The target is a replication protein of bacteriophage origin, possibly just one domain of it.

Target sequence: MVKPDAAIQSGSKWGTAEDLTAAEWMFDMVKTIAPSARKPNFAGWANDIRLMRERDGRNHRDMCVLFRWACQDNFWSGNVLSPAKLRDKWTQLEINRNKQQAGVTASKPKLDLTNTDWIYGVDL

Starting nanobody, numbered sequentially along the chain: EVQLQASGGGLVQAGGSLRLSCAASRSLKSFFDMGWYRQAPGKQRELVASIDLFGTTEYPDSVKGRFAISRDNAENTVYLQMNSLKPEDTAVYYCNTELNRFQSFWGQGTQVTVSS

The two are predicted to dock like this:
């Protein structure tokens, strides 16, 4: 059954153009951790992203932001390497990211004076 | 290493328009968020526009309705269309992307001067 909104389809697995865009971006993130990673079945990845959107109520931005956080976390980076795993671990990931961000927000000043190296270089 | 090249600044009369460009050294698909900031003399740098991978934009009230950010993935370029410019828009404008919470990449600034 071919869906009118499908940008990619393989059998019963399909996704829209934005589902595919998210899938491709997530694979780019995976390659930063595992450079030898083989190209996935993007119809399968886009399908998992579509299910997160349609059945779990997630949007593409939230999926990508949480996936990026997981890829940059010392513990989760080896455990979340696909949209299916992101979906499976969503609640654990969200809780852990929120705890980390609450700690970082509390400790970081409103003005980030440590990121002013470019100002020194502009001194004439 | 990510390099950003900002251009398109200049002198313009109040009420005029300018379009800034920010060319990236690699595919824009690698950057989730990109943004434009500005800094006037004696003031803190402030966000004026941001856009994410899916086209979602944010603007502060001071420029909302006058400025429009867009991204062109085929050209690896982010644009800032600035309309109805005011003297208070005078600043150095910088484009930026953030790889993570502690690592950001900035273009060189481009001067925008709006004469009254």
């Amino acid at each position: 059954m071919v869906k009118p909104d499908a940008a990619i389809q393989s059998g019963s697995k399909w996704g829209t153009a934005e589902d595919l865009t998210a899938a491709e971006w997530m694979f780019d993130m995976v390659k930063t951790i595992a450079p030898s990673a083989r190209k996935p079945n993007f119809a399968g990845w886009a399908n998992d992203i579509r299910l997160m959107r349609e059945r779990d109520g997630r949007n593409h931005r939230d999926m990508c932001v949480l996936f990026r956080w997981a890829c940059q976390d010392n513990f989760w980076s080896g455990n979340v390497l696909s949209p299916a795993k992101l979906r499976d671990k969503w609640t654990q990931l969200e809780i852990n990211r929120n705890k980390q961000q609450a700690g970082v927000t509390a400790s970081k000043p409103k003005l980030d004076l440590t990121n002013t190296d470019w100002i020194y270089g502009v001194d004439l | 290493e990510v390099q950003l090249q900002a251009s398109g600044g200049g002198l313009v009369q109040a009420g005029g328009s300018l379009r800034l460009s920010c060319a990236a050294s690699r595919s824009l698909k690698s950057f989730f968020d990109m943004g434009w900031y500005r800094q006037a003399p004696g003031k803190q740098r402030e966000l004026v526009a941001s856009i994410d991978l899916f086209g979602t934009t944010e603007y502060p009230d001071s420029v909302k309705g006058r400025f429009a950010i867009s991204r062109d993935n085929a050209e690896n370029t982010v644009y800032l269309q600035m309309n109805s410019l005011k003297p208070e828009d005078t600043a150095v404008y910088y484009c930026n992307t953030e790889l993570n919470r502690f690592q950001s990449f900035w273009g060189q600034g481009t001067q925008v001067t709006v004469s009254s």

All structures and changes in binding described here are computed predictions, not measurements.

The first candidate puts S30Y, D33R and D52Q into the nanobody, and its predicted binding is much weaker than the starting design's. Binder Asp33 and Asp52 both form salt bridges with target Arg61. The variant removes both acids and adds a positive charge, which plausibly repels that arginine. It has no reliable pose, so the start remains the running best.

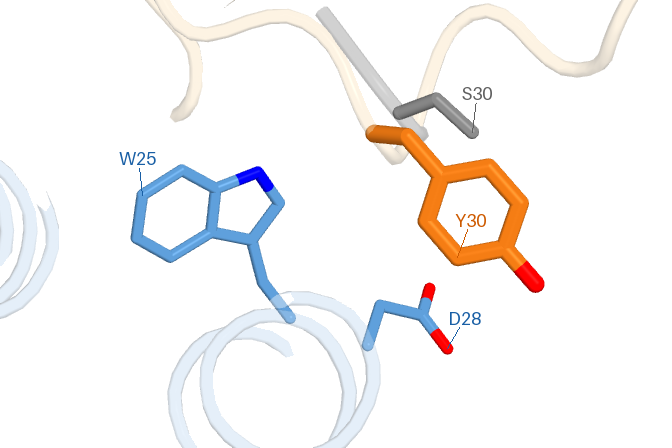
S30Y overlaid on the earlier pose near target Trp25 and Asp28, with the old side chain gray, the new one orange and target residues blue. The close-ups each come from a single predicted structure, whose polar contacts are dashed; some don't hold up in repeat predictions, and the text doesn't count them.

Next comes F32L with L53Y and S104A, and the verdict is a predicted impairment. In the start, binder Phe32 rests against target Trp25, Arg61, Cys64 and Val65, Leu53 against Thr21 and Trp25, and Ser104 makes no lasting contact. Tyrosine may be too bulky at 53, but without a dependable pose that is a guess.

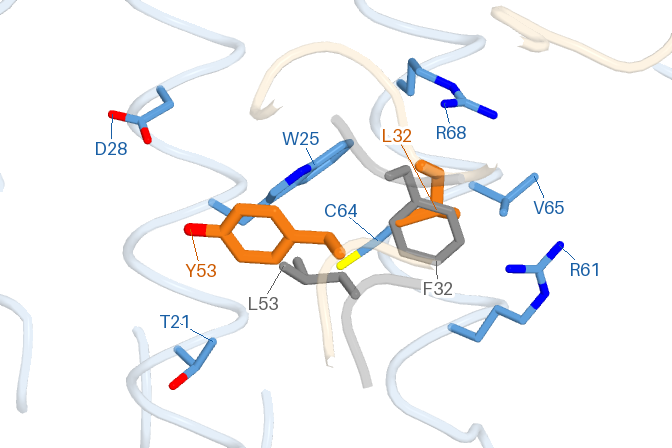
F32L and L53Y with target Thr21, Trp25, Arg61, Cys64 and Val65.

The outcome of F32R, D33P, F54L and L99I is a large predicted loss of binding. Binder Phe54, in CDR2, normally lies against target Glu18, Thr21, Ala22, His60, Arg61 and Cys64, a broad patch that leucine probably cannot cover. Arg32 also brings charge to a nonpolar contact, and Pro33 gives up a salt bridge. No convincing complex emerges.

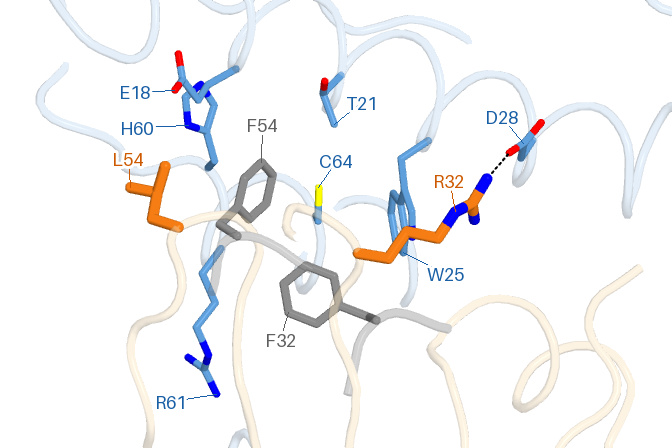
F54L and F32R with target Glu18, Thr21, Trp25, His60, Arg61 and Cys64.

Variant F32L, D33N, N100L behaves as an improved binder in the prediction and becomes the running best. In CDR3, binder Asn100 only grazes target Gln72, whereas Leu100 packs against Trp25, Asp28, Met29 and Thr32, a helical surface well suited to a nonpolar side chain. In CDR1, Leu32 keeps target Trp25 and Cys64, and Asn33 holds Arg61 by a hydrogen bond instead of a salt bridge.

The pose shifts too, so binder Glu98 pairs with target Arg68 and binder Arg101 settles against Met29 and Thr32. The new CDR3 contacts are a likely source of the gain, though no substitution is tested alone.

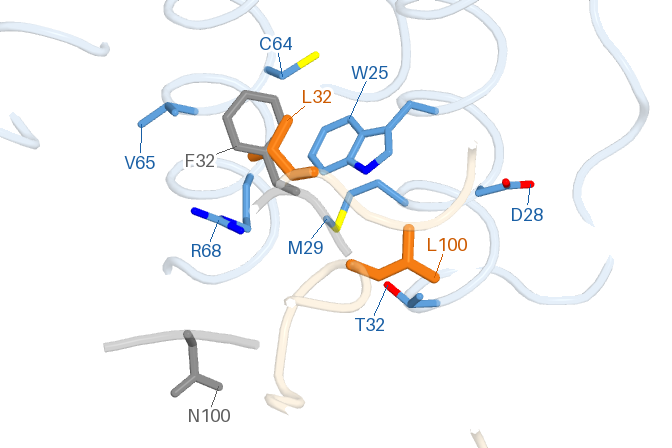
F32L and N100L with target Trp25, Asp28, Met29, Thr32 and Cys64.

When D52Y, R101F and F102Y are introduced into the running best, predicted binding is sharply weakened, with no trustworthy pose. Tyr52 cannot keep the salt bridge to target Arg61, and Phe101 cannot make the arginine side chain's hydrogen bond to target Thr32. Those losses seem more important than the change at binder Phe102, which only brushes Gln72.

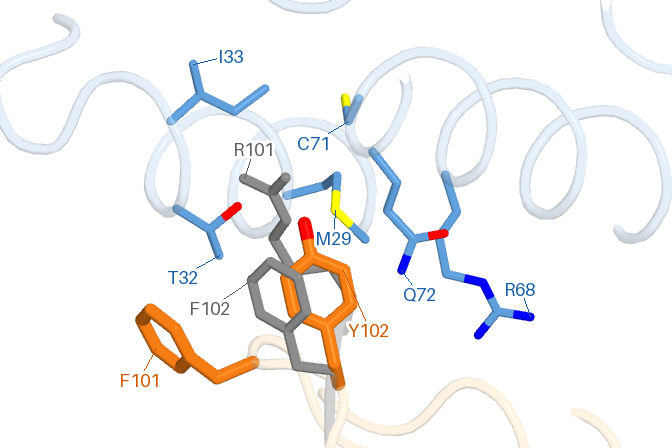
R101F and F102Y overlaid on the earlier pose near target Met29, Thr32 and Gln72.

Now S30Y, F54I and R101L versus the running best: the variant is expected to bind far more weakly. Its placement is uncertain, but it gives up binder Phe54's broad aromatic contact and the polar tip of Arg101. Tyr30 also adds bulk where serine just reaches target Trp25 and Asp28.

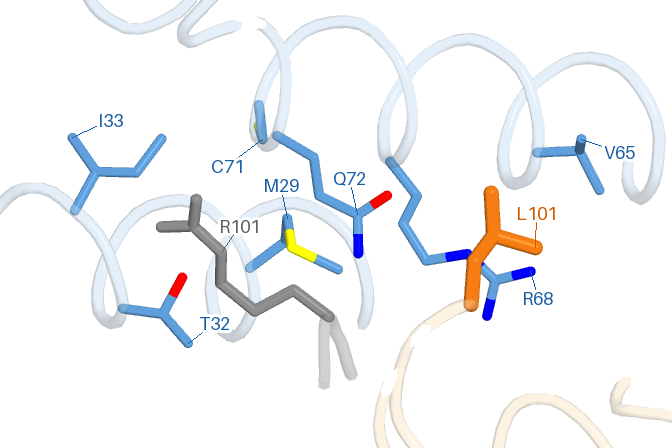
R101L overlaid on the earlier pose near target Met29, Thr32 and Gln72.

For F31I, T56S, E58D and E98D, the predicted verdict is an improved binder, and all four are carried forward. Binder Asp98 keeps the salt bridge to target Arg68 with a shorter side chain. Ile31 lightly touches target Trp25, where Phe31 had no steady contact, and positions 56 and 58 make none before or after. The pose shifts, but these small contact changes do not really explain the gain.

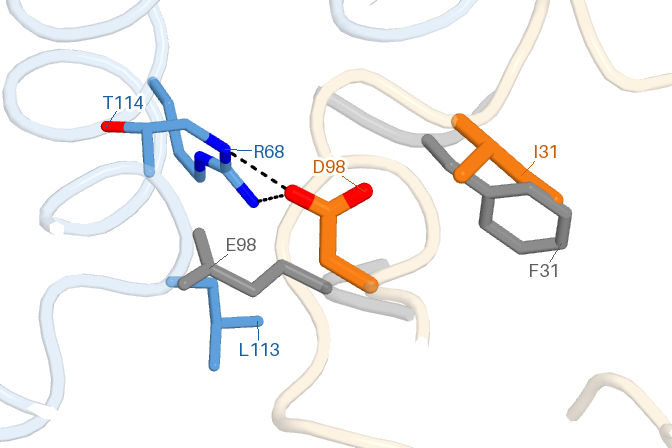
E98D and F31I with target Arg68, Leu113 and Thr114, the old binder overlaid on the new pose.

The outcome of L99Y, Q103L and S104N is a predicted gain in binding, making this the running best. Binder Gln103 lies against target Leu111 and Leu113, while Leu103 instead packs against Arg68, whose long aliphatic stem can accommodate a nonpolar neighbor. Tyr99 and Asn104 make no persistent contact. As the pose adjusts, binder Ser30 gains a backbone hydrogen bond with target Trp25, so the benefit may come partly from better seating overall.

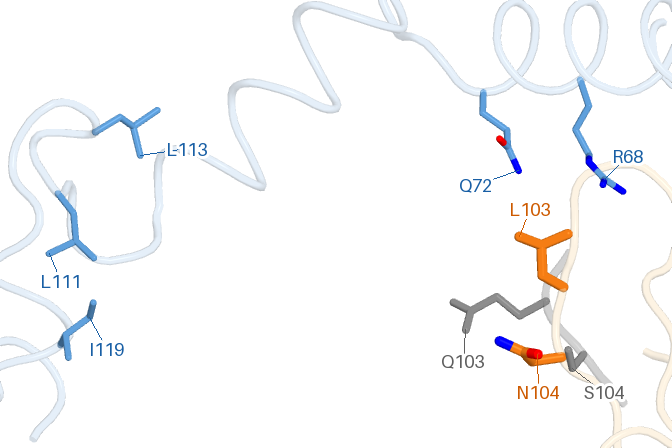
Q103L and S104N with target Arg68, Gln72, Leu111 and Leu113.

Variant N33V, D52F, L100W is modelled as a badly compromised binder. Binder Val33 loses the hydrogen bond to target Arg61, although Phe52 packs against that arginine and Asp58 gains a salt bridge to it. Trp100 reaches target Met29, Thr32 and Gln72 but loses leucine's packing on Trp25 and Asp28 and its backbone hydrogen bond with Arg68. The backbone bonds at binder Ser30 and Arg101 go too, suggesting that the new contacts come at the cost of the overall fit.

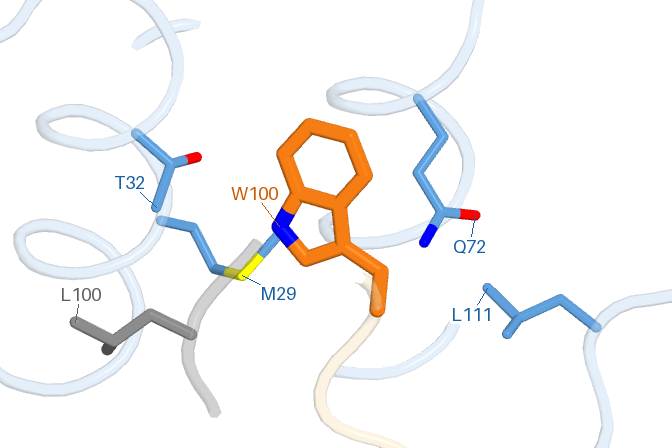
L100W with target Met29, Thr32 and Gln72, the old binder overlaid on the new pose.

When S30A, N33V, L53R and D98E go into the running best, predicted binding drops steeply and no credible pose remains. Valine cannot replace binder Asn33's hydrogen bond, and Arg53 puts a charge where leucine packs against target Thr21 and Trp25. These look like the larger problems, since Glu98 has paired with target Arg68 before and position 30 bonds through its backbone.

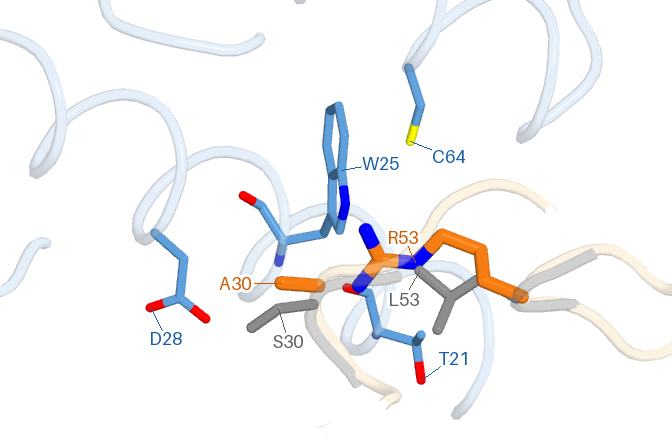
L53R and S30A overlaid on the earlier pose near target Thr21, Trp25 and Asp28.

So, S30V, D98E, L100G and R101L versus the running best: predicted binding is much weaker. Binder Gly100 has no side chain to cover the target's Trp25 and Met29 surface. Leu101 packs against target Met29, Thr32, Cys71 and Gln72 but loses the hydrogen bond to Thr32. In the shifted pose, Val30 loses its backbone bond and Leu103 leaves target Arg68. Glu98 keeps its salt bridge, which apparently cannot compensate.

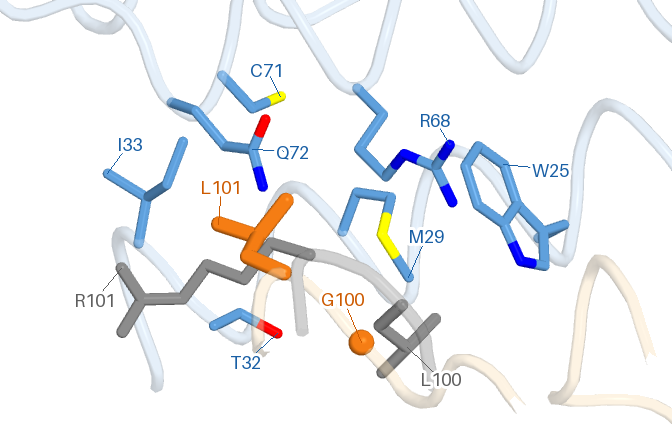
R101L and L100G with target Trp25, Met29, Thr32, Cys71 and Gln72.

The candidate with D52E, L53I and L100F gets a verdict of severely impaired predicted binding. The chemistry looks conservative, and binder Asp52 by now only grazes target Arg61. However, both leucines pack against target Trp25, where earlier branching or a rigid ring may fit poorly. There is no reliable pose to check this against.

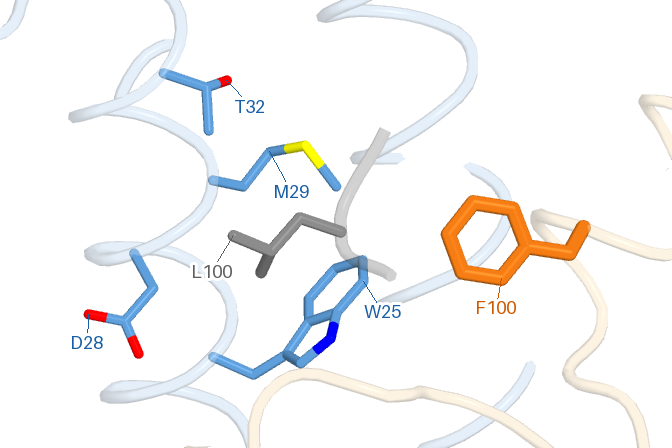
L100F overlaid on the earlier pose near target Trp25, Asp28, Met29 and Thr32.

The outcome of K29E, L32F and F54I is a large predicted loss, with no settled pose. Binder Lys29 has only a glancing contact with target Trp25, and Phe32 restores a residue that packed well in the start. That makes the loss of the ring at 54 the leading suspect, though Phe32 might no longer suit the shifted pose.

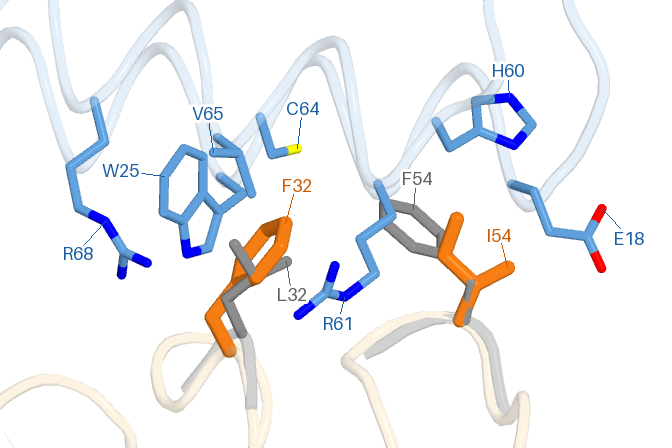
L32F and F54I overlaid on the earlier pose near target Glu18, Trp25, His60, Arg61 and Cys64.

Variant D52Q, L53T, F54N comes out as a far poorer binder in the prediction and cannot be placed with confidence. It swaps the two nonpolar CDR2 residues for smaller polar ones, probably leaving the target surface around Thr21, Ala22, Trp25 and Cys64 poorly covered.

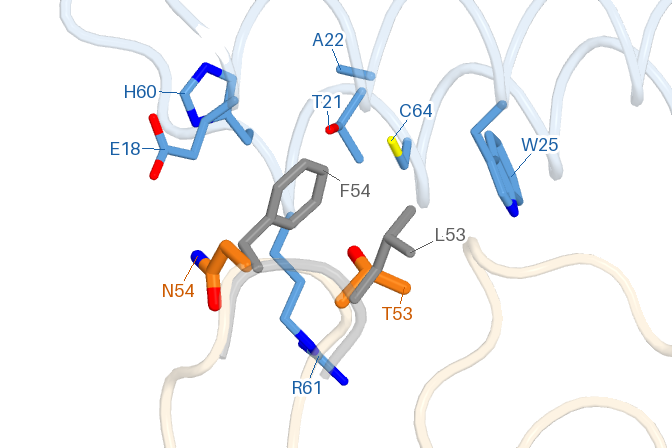
F54N and L53T overlaid on the earlier pose near target Thr21, Ala22, Trp25 and Cys64.

When N33D, F54N, L100E and L103A are introduced, predicted binding is greatly weakened. Binder Asp33 could pair with target Arg61, as it did originally, but the other substitutions all strip away nonpolar packing. Glu100 would also bring a negative charge close to target Asp28. The model finds no dependable arrangement.

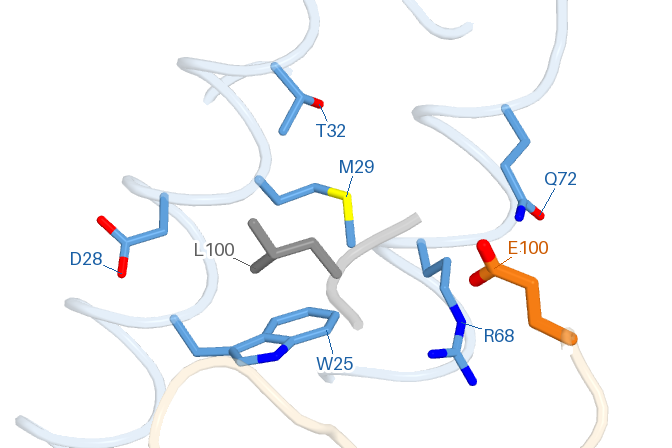
L100E overlaid on the earlier pose near target Trp25, Asp28, Met29 and Thr32.

Next, F54T, D98Q, L100I and R101F versus the running best: the variant is expected to bind much more weakly. Binder Gln98 lacks the charge to pair with target Arg68, Phe101 lacks the polar tip for Thr32, and the packing residues at 54 and 100 both change shape. With no clear pose, these effects cannot be separated.

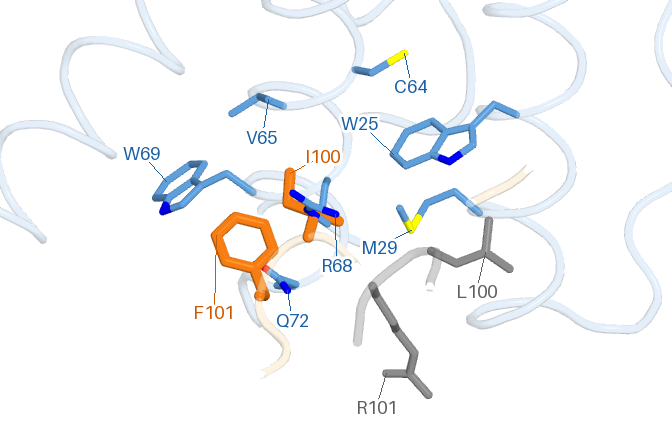
R101F and L100I overlaid on the earlier pose near target Trp25, Met29, Arg68 and Gln72.

For N33T, F54T, R101G and L103I, the verdict is a major predicted impairment. The nanobody adopts a different pose, in which Thr33 and Thr54 make no stable contact and Gly101 just brushes target Arg61. Binder Ile103 lands on target Trp25 and Cys64, previously covered by Leu32. Losing anchors in all three loops probably allows this rearrangement.

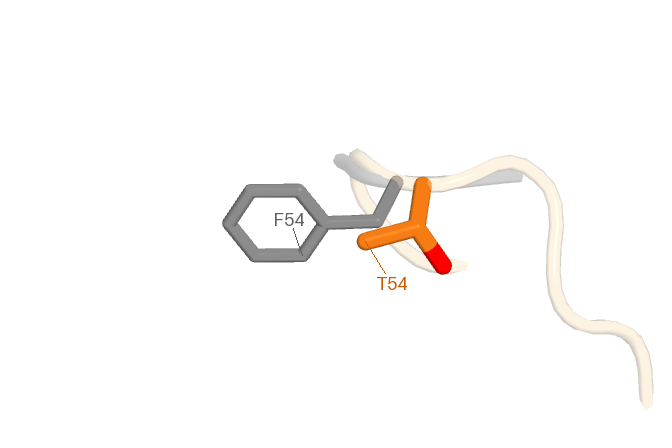
F54T with the old binder overlaid on the new pose, and no target residue close enough to draw.

The outcome of K29P, N33Q and L100Y is a steep fall in predicted binding. Binder Gln33 keeps the hydrogen bond to target Arg61 and Pro29 picks up Thr32, but Tyr100 makes no steady contact. As the pose shifts, binder Phe54 loses target Arg61, and Arg101 loses Met29 and its backbone bond to Gln72. The ring may not fit the leucine's site, although proline could also reshape CDR1.

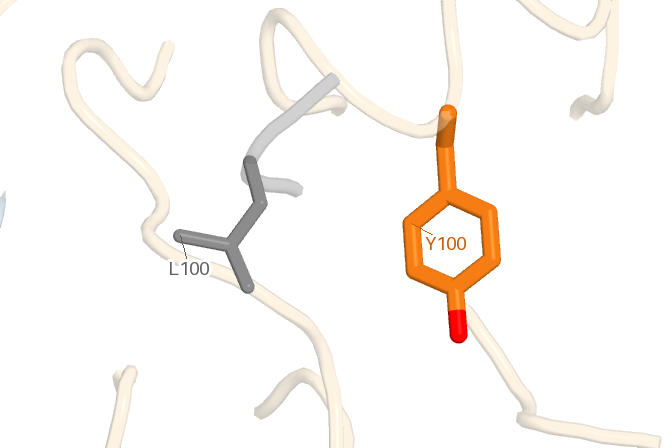
L100Y with the old binder overlaid on the new pose, and no target residue close enough to draw.

Variant L53I, L100F, R101I behaves as a heavily compromised binder in the prediction. Binder Ile53 still packs against target Thr21 and Trp25, but the pose is different and neither Phe100 nor Ile101 holds a lasting contact. This points toward the CDR3 pair, without saying which matters more.

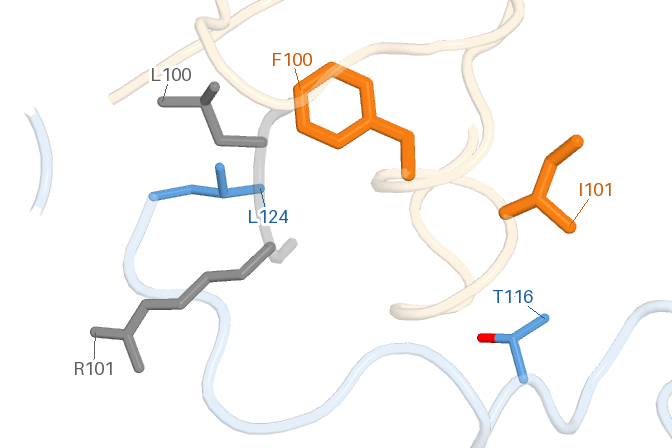
L100F and R101I with target Thr116 and Leu124, the old binder overlaid on the new pose.

The best design overall carries F31I, F32L, D33N, T56S, E58D, E98D, L99Y, N100L, Q103L and S104N. It is predicted to bind far better than the start, with a confidently modelled interface.

Final sequence: EVQLQASGGGLVQAGGSLRLSCAASRSLKSILNMGWYRQAPGKQRELVASIDLFGSTDYPDSVKGRFAISRDNAENTVYLQMNSLKPEDTAVYYCNTDYLRFLNFWGQGTQVTVSS

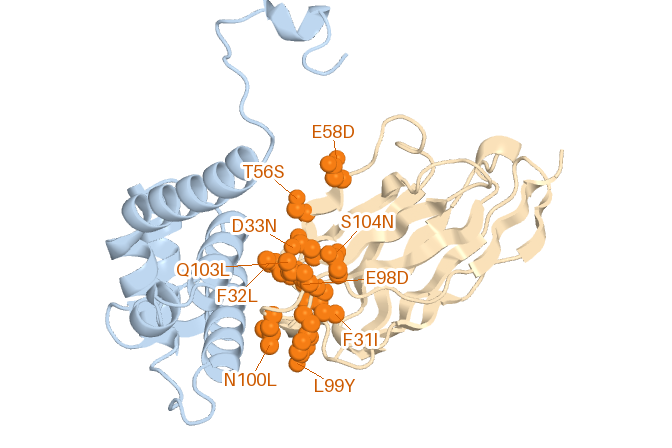
The final complex, with the target pale blue, the binder pale orange and side chains that differ from the start as orange spheres.

For this target, the predictions favor nonpolar packing across its helices, supported by a few polar contacts. On the binder, that means an aromatic Phe54 on the patch around target Thr21, His60 and Cys64, and leucines at 32, 53 and 100 around target Trp25. Target Arg61 suits a hydrogen-bonding residue at binder position 33, while target Arg68 suits an acid at 98 with Leu103 alongside. Binder Arg101 supplies both packing and hydrogen bonding at target Thr32, and the backbone at 30, 100 and 101 bonds with target Trp25, Arg68 and Gln72, respectively.

The predictions disfavor shrinking Phe54, replacing Arg101 with a nonpolar residue, or exchanging Leu100 for an aromatic, a charge or glycine. They also argue against putting positive charge near target Arg61. Since every candidate combines several substitutions, these preferences are inferred from patterns across candidates.